# Substitutions in a nanobody against a Desulfovibrio tetratricopeptide repeat protein

The surface covered by this nanobody ran across several helices of a Desulfovibrio tetratricopeptide repeat protein and onto neighbouring loops, mixing acidic side chains with nonpolar patches. All structures and binding effects described here were computed, and none were measured.

Target sequence: MASDGDDGRPAVAPGPSASRLPPELAARLEALEAAVRTTPDSAGDWAELGNLLFDAGRVRESIHAYERSLALAPGNADVLTDLGIMYREDKAPQKAVECFRKALAADPRHENALFNVGVVLYTDLGRRDEAVAAWRRLLGVNPHARAPDGRAVAEMVRRLEEPLRRQ

Starting nanobody: QVQLQESGGGLVQAGGSLRLSCAVSGISLSLFRVYWYRQAPGKQRELVAIIFRFGYTFYADSAKGRFTISRDNTKNTVYLQMDNLKPEDTAVYYCNAATLDYDYWGQGTQVTVSS

Numbering is sequential along each chain and follows no antibody scheme. Each variant was built from and compared with the baseline, the best design up to that point.

## I27A and Y102I

The binder's Ile27 (CDR1) and Tyr102 (CDR3) both rested against target Pro148, with Tyr102 also reaching Asp149. Predicted affinity was essentially unchanged, and the baseline stayed. Ala27 only grazed this target loop, while Ile102 kept the tyrosine's partners, suggesting that an aromatic ring was dispensable there.

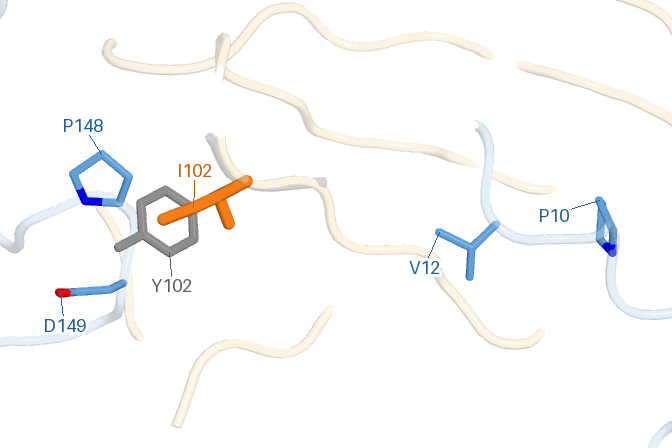
Y102I near target Pro148 and Asp149, with the old side chain in gray, the new one in orange and target residues in blue. Each close-up shows one of several predicted models, with close polar atoms joined by dashes; only those that persist from model to model count as bonds in the text.

## L31R and Y102N

Binder Leu31, in CDR1, nestled among target Asn112, Phe115, Ala147 and Pro148, while Tyr102 lay against Pro148 and Asp149. The variant was a far poorer predicted binder and was dropped. It had no reliable modelled pose. Charged and polar groups may have suited these largely nonpolar contacts badly, though neither substitution was tested alone.

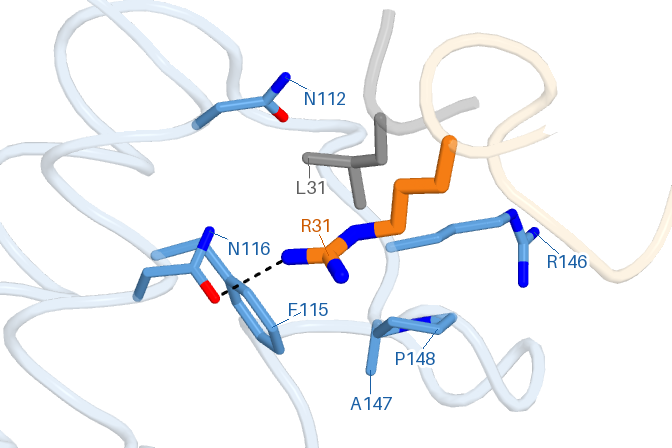
L31R beside target Asn112, Phe115 and Pro148.

## I27L and R33E

In CDR1, Ile27 touched target Pro148, and Arg33 lay against target Phe54 and formed a salt bridge with Asp55. This pair was expected to reduce affinity sharply and was rejected. The model could not place the binder confidently. A glutamate facing the target's Asp55 would turn attraction into repulsion, a plausible cause.

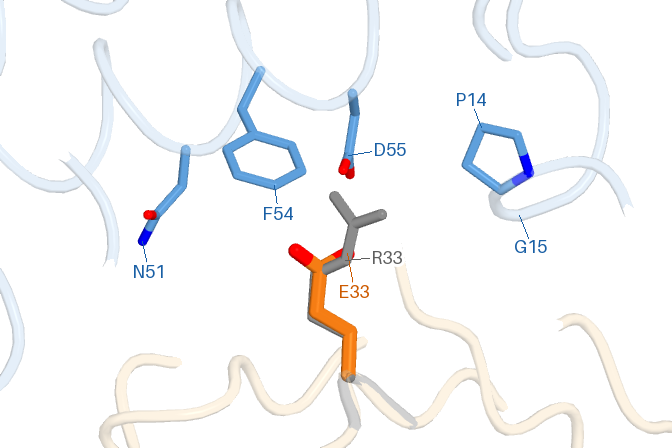
R33E laid onto the earlier design's pose, near target Phe54 and Asp55.

## T57A and Y104I

Binder Thr57 (CDR2) had no stable target contact, whereas Tyr104 (CDR3) hydrogen-bonded to the backbone of target Pro148. The result was a large predicted loss, leaving the baseline in place. No dependable pose emerged. Isoleucine's side chain cannot form that hydrogen bond, although an effect of T57A on the nanobody's own structure could not be excluded.

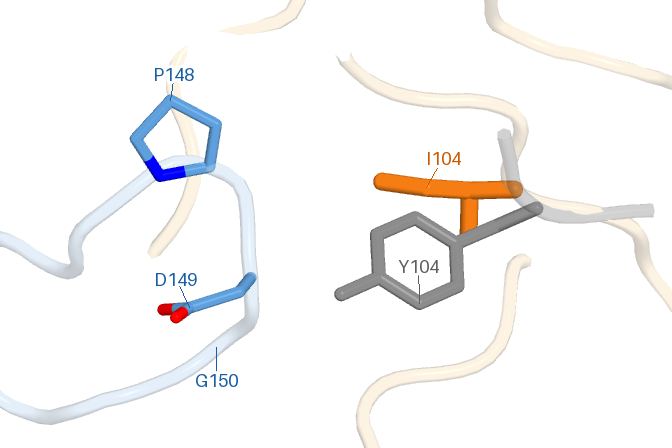
Y104I beside target Pro148, Asp149 and Gly150.

## Y56N and D103S

Tyr56 in CDR2 leaned on target Ala47, and Asp103 in CDR3 on target Val12 and Ala13. The variant was more likely to bind, by the model, and became the baseline. The pose shifted, with Asn56 just brushing target Asn51 and Ser103 making no steady contact. Removing a bulky ring and a charge may have let the binder settle differently, but the new contacts did not themselves explain the gain.

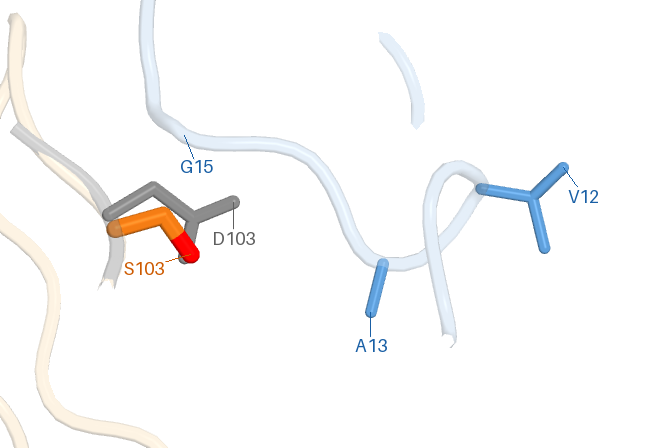
D103S near target Val12, Ala13 and Gly15.

## F52Y

In the shifted pose, the binder's CDR2 residue Phe52 only skimmed target Leu52 and Asp55. Adding a hydroxyl was expected to enhance affinity, and Tyr52 was carried forward. Its ring sat against target Asn51, and a later baseline also showed it hydrogen-bonding to Asp55. Tyrosine probably suited this polar helical surface by offering both a flat face and a donor.

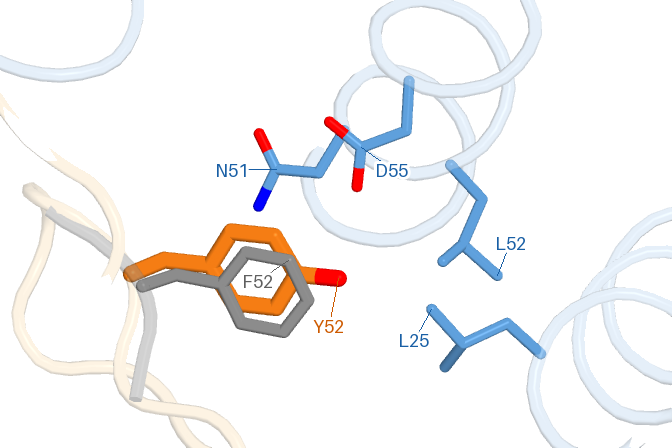
F52Y among target Leu25, Asn51, Leu52 and Asp55.

## G26Y

Gly26, in CDR1, had marginal contact with target Arg146 and Gly150. Tyrosine made no appreciable difference to predicted binding and was not kept. The ring lay against target Arg146, but binder Asp101 now approached the like-charged target Glu89, perhaps offsetting any benefit.

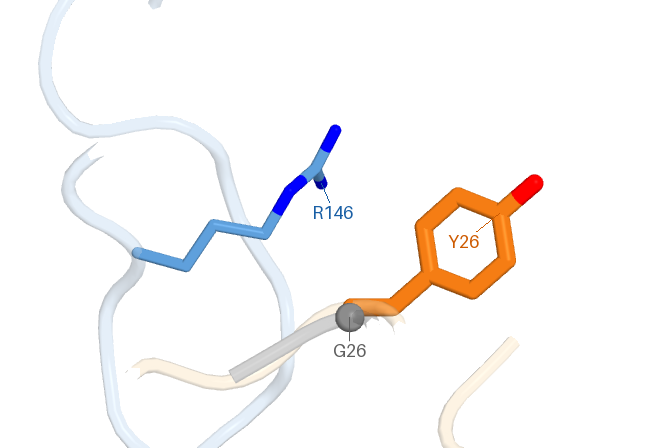
G26Y beside target Arg146.

## L31Y

Binder Leu31 still sat among target Asn112, Phe115, Ala147 and Pro148. Tyrosine was predicted to diminish binding, so leucine stayed. Tyr31 retained those partners and added a hydrogen bond to the backbone of target Arg146, while binder Asp101 again neared target Glu89. The larger ring may have fitted less comfortably despite the extra bond.

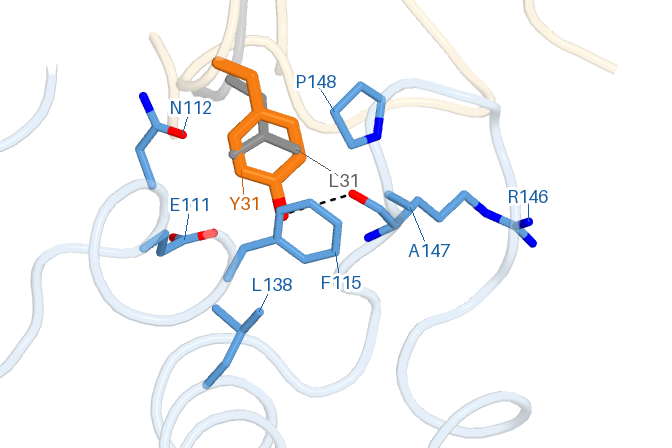
L31Y among target Asn112, Phe115, Arg146 and Pro148.

## S28R

The binder's Ser28, in CDR1, hydrogen-bonded to the backbone of target Arg146. With arginine, the design was much less likely to bind, by the model, and was discarded. Its placement was uncertain. A long, positive side chain probably could not reproduce a short hydroxyl's close approach, especially beside another arginine.

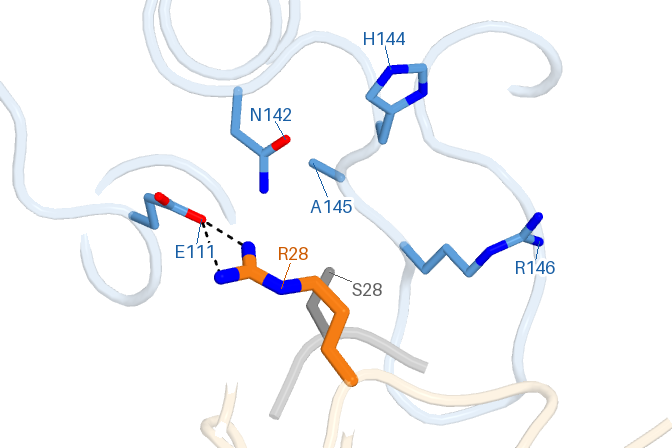
S28R near target His144, Ala145 and Arg146.

## S28T and F54N

Binder Ser28 held that backbone hydrogen bond, while binder Phe54 (CDR2) covered target Asn51, Asp78, Val79 and Asp82. Together the substitutions gave a predicted gain and formed the new baseline. Thr28 preserved the bond, Asn54 touched only target Asp78, and binder Leu31 lost contact with target Ala147. A small polar residue may have suited the acidic patch better than a phenyl ring, though threonine could also have contributed.

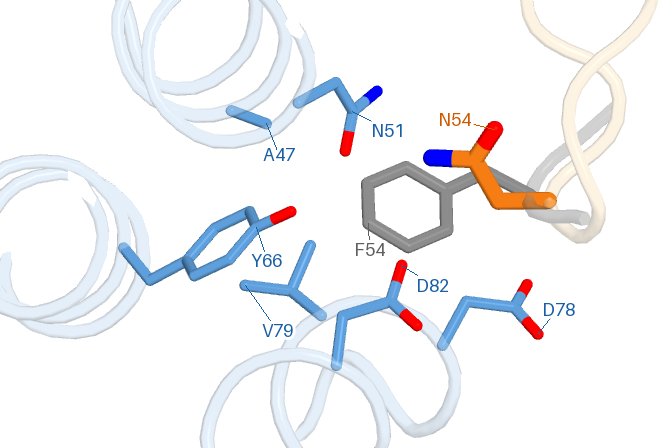
F54N near target Asn51, Asp78, Val79 and Asp82.

## I27L and R33M

Binder Ile27 touched target Pro148, and Arg33 engaged target Phe54 and Asp55. Predicted affinity held about level, and the baseline was retained. Leu27 made only light contact, while Met33 stayed against target Phe54 without a salt bridge. Binder Tyr35 reached target Pro16, and Asp101 neared target Glu89. This tolerance suggested that the earlier I27L and R33E loss came from introducing a negative charge, although the baseline had since changed.

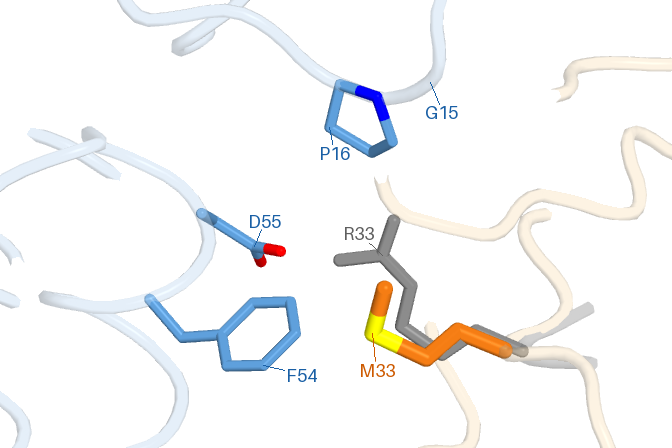
R33M beside target Phe54 and Asp55.

## I50L and F58E

In CDR2, Ile50 met target Leu25, and Phe58 spread over target Glu24, Leu25 and Arg28. The variant was a comparable predicted binder and was not adopted. Leu50 loosened its contact, Glu58 touched target Leu25 and the like-charged Glu48, and binder Arg33 gained packing against target Asp55. The contacts did not make clear why these changes cost so little.

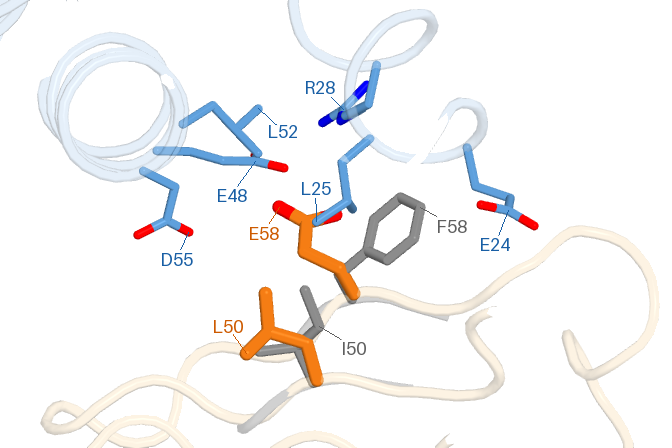
F58E and I50L near target Glu24, Leu25, Arg28 and Glu48.

## T28V and S30K

Binder Thr28 bonded to the backbone of target Arg146, and nearby Ser30 lightly touched target Glu111 and Asn112. A large predicted loss ruled this pair out. Val28 still met Arg146 but without the hydrogen bond, and Lys30 formed no salt bridge with Glu111. Binder Leu31 and Thr99 lost contact with target Phe115 and Pro148, respectively. Since valine resembles threonine in shape, the missing hydroxyl was a likely factor, though lysine may have shared the blame.

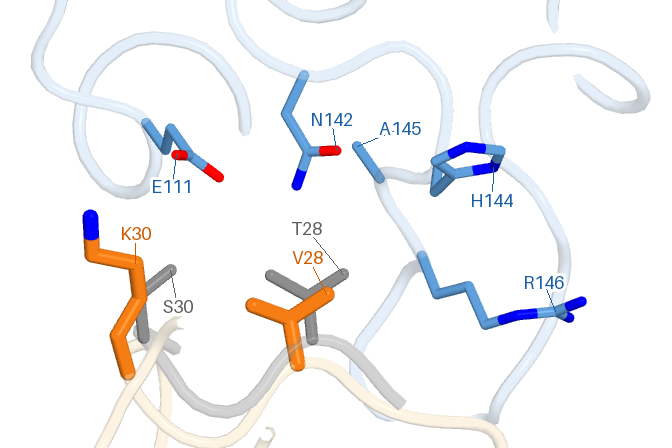
T28V and S30K near target Glu111 and Arg146.

## N56R and A98G

Asn56 in CDR2 grazed target Asn51, while Ala98 in CDR3 had no lasting target contact. The substitutions were neutral for predicted binding, so the baseline stood. Arg56 reached target Gly44 without forming a salt bridge, and Gly98 remained unengaged. Both positions appeared peripheral in this pose.

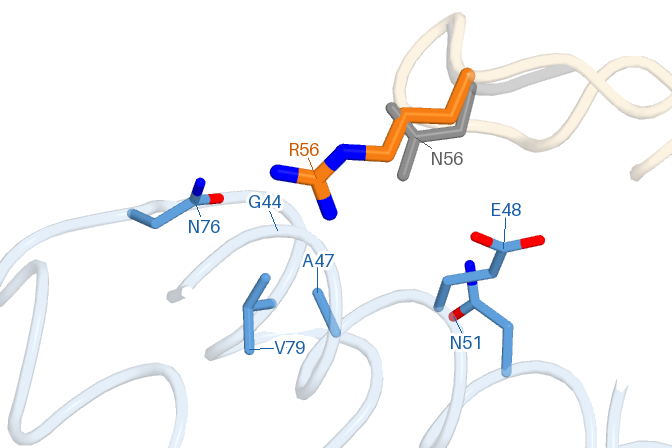
N56R near target Gly44, Glu48 and Asn51.

## R53N and N54S

In CDR2, Arg53 formed a salt bridge with target Asp82, and Asn54 touched target Asp78. The pair was predicted to boost binding and became the baseline. Asn53 gave up the bridge, just reaching target Asp78 and Asn112, while Ser54 stayed against Asp78. Binder Ser30 gained a hydrogen bond to target Glu111, and Leu100 gained contact with target Ile85. Binder Arg33 now bridged to target Asp82 as well as Asp55. Smaller CDR2 side chains may have allowed the other loops to seat more closely.

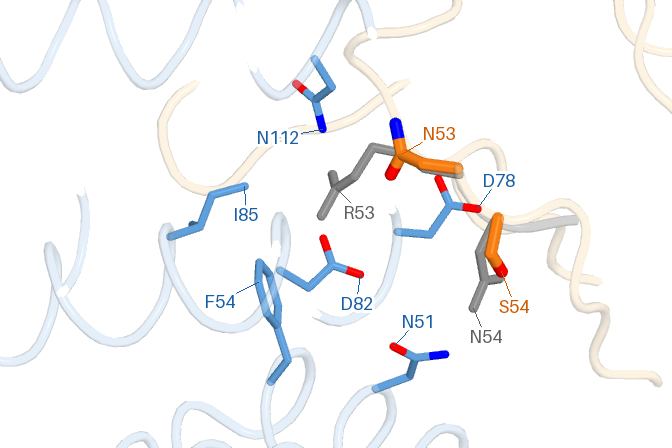
R53N and N54S near target Asp78, Asp82 and Asn112.

## S30Y and L100V

Binder Ser30 hydrogen-bonded to target Glu111, and Leu100 (CDR3) lay against target Phe54, Ile85, Met86 and Glu89. This variant was a poorer predicted binder and was set aside. The pose moved, Tyr30 touched Glu111 without the bond, and Val100 no longer reached Ile85 or Met86. Either the lost bond or the reduced nonpolar contact could have been responsible.

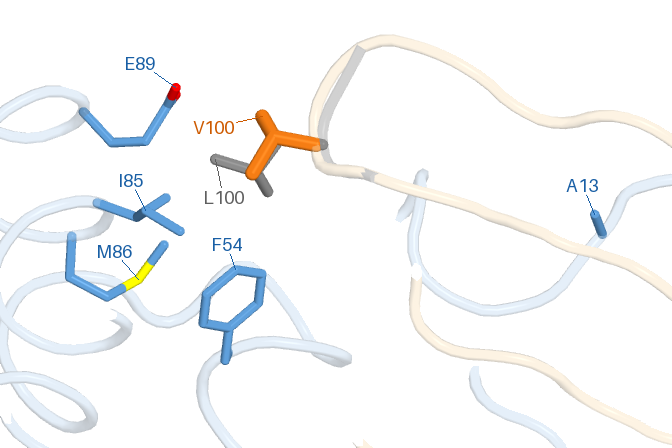
L100V near target Phe54, Ile85, Met86 and Glu89.

## L31I and Y52N

Binder Leu31 contacted target Asn112, Phe115 and Pro148, while Tyr52 rested on target Asn51 and bonded to Asp55. These substitutions were expected to reduce affinity greatly and were not kept. In an altered pose, Ile31 lost Pro148 and Asn52 scarcely reached Asn51. Binder Arg33 and Tyr35 also lost their hydrogen bonds to the target's Asn51 backbone and Asp55, respectively. Different branching at one site and a shorter reach at the other probably unsettled the fit.

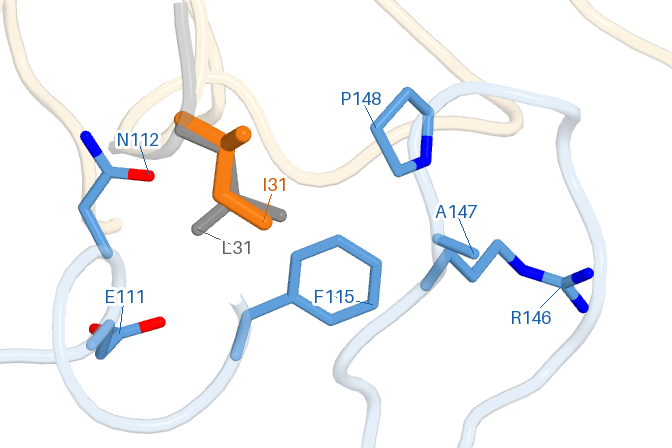
L31I among target Asn112, Phe115 and Pro148.

## S30R and R33P

Binder Ser30 bonded to target Glu111. Arg33 lay against target Phe54, formed salt bridges with Asp55 and Asp82, and hydrogen-bonded to Tyr66 and the Asn51 backbone. The outcome was a large predicted loss, and the baseline remained. No trustworthy pose was found. Proline could not supply that polar network and may have distorted the backbone, while Arg30 may have been too bulky.

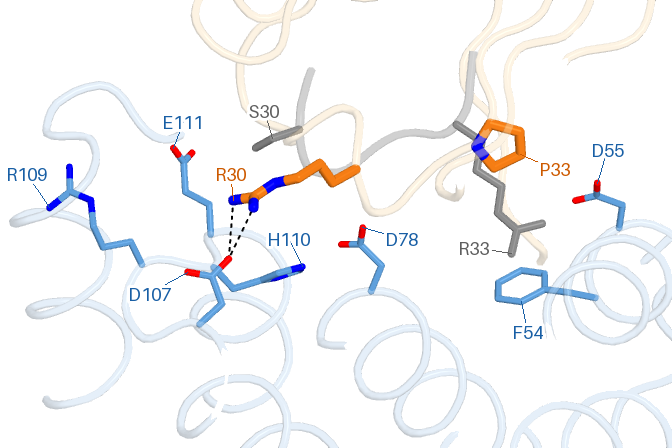
R33P and S30R near target Phe54, Asp55 and Glu111.

## What the predictions favor against this target

The best design carried S28T, F52Y, R53N, F54S, Y56N and D103S. It was a far better predicted binder than the start, with a confidently modelled interface.

Final nanobody: QVQLQESGGGLVQAGGSLRLSCAVSGITLSLFRVYWYRQAPGKQRELVAIIYNSGNTFYADSAKGRFTISRDNTKNTVYLQMDNLKPEDTAVYYCNAATLDYSYWGQGTQVTVSS

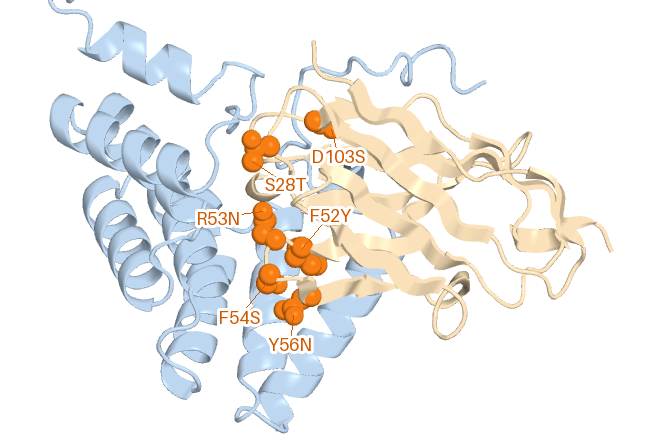
The final complex, with the target in pale blue, the binder in pale orange and side chains that differ from the start as orange spheres.

At the target's Arg146 to Asp149 loop, the predictions favored a small hydroxyl side chain at binder position 28 and leucine at 31, which also met target Phe115. Binder Tyr104, bonded to the loop's backbone, appeared worth keeping, as did Ser30, bonded to target Glu111.

On the helices, they favored binder Tyr52 and Arg33 facing target Asp55, alongside the unaltered Tyr35, although methionine at 33 was tolerated in an earlier baseline. Binder Leu100 suited the patch around target Phe54, Ile85 and Met86. Small, neutral polar residues at binder positions 53 and 54 fared best near target Asp78 and Asp82, even at the cost of a salt bridge. Binder positions 26, 27, 50, 56, 58 and 102 accepted some changes with little predicted effect.

The predictions argued against bulk or loss of the hydroxyl at binder position 28, large residues at 30, replacing Leu31, glutamate or proline at 33, and shortening Tyr52 or Leu100. Most of these warnings came from paired substitutions, so they are less certain than those against S28R and L31Y, which were tested alone.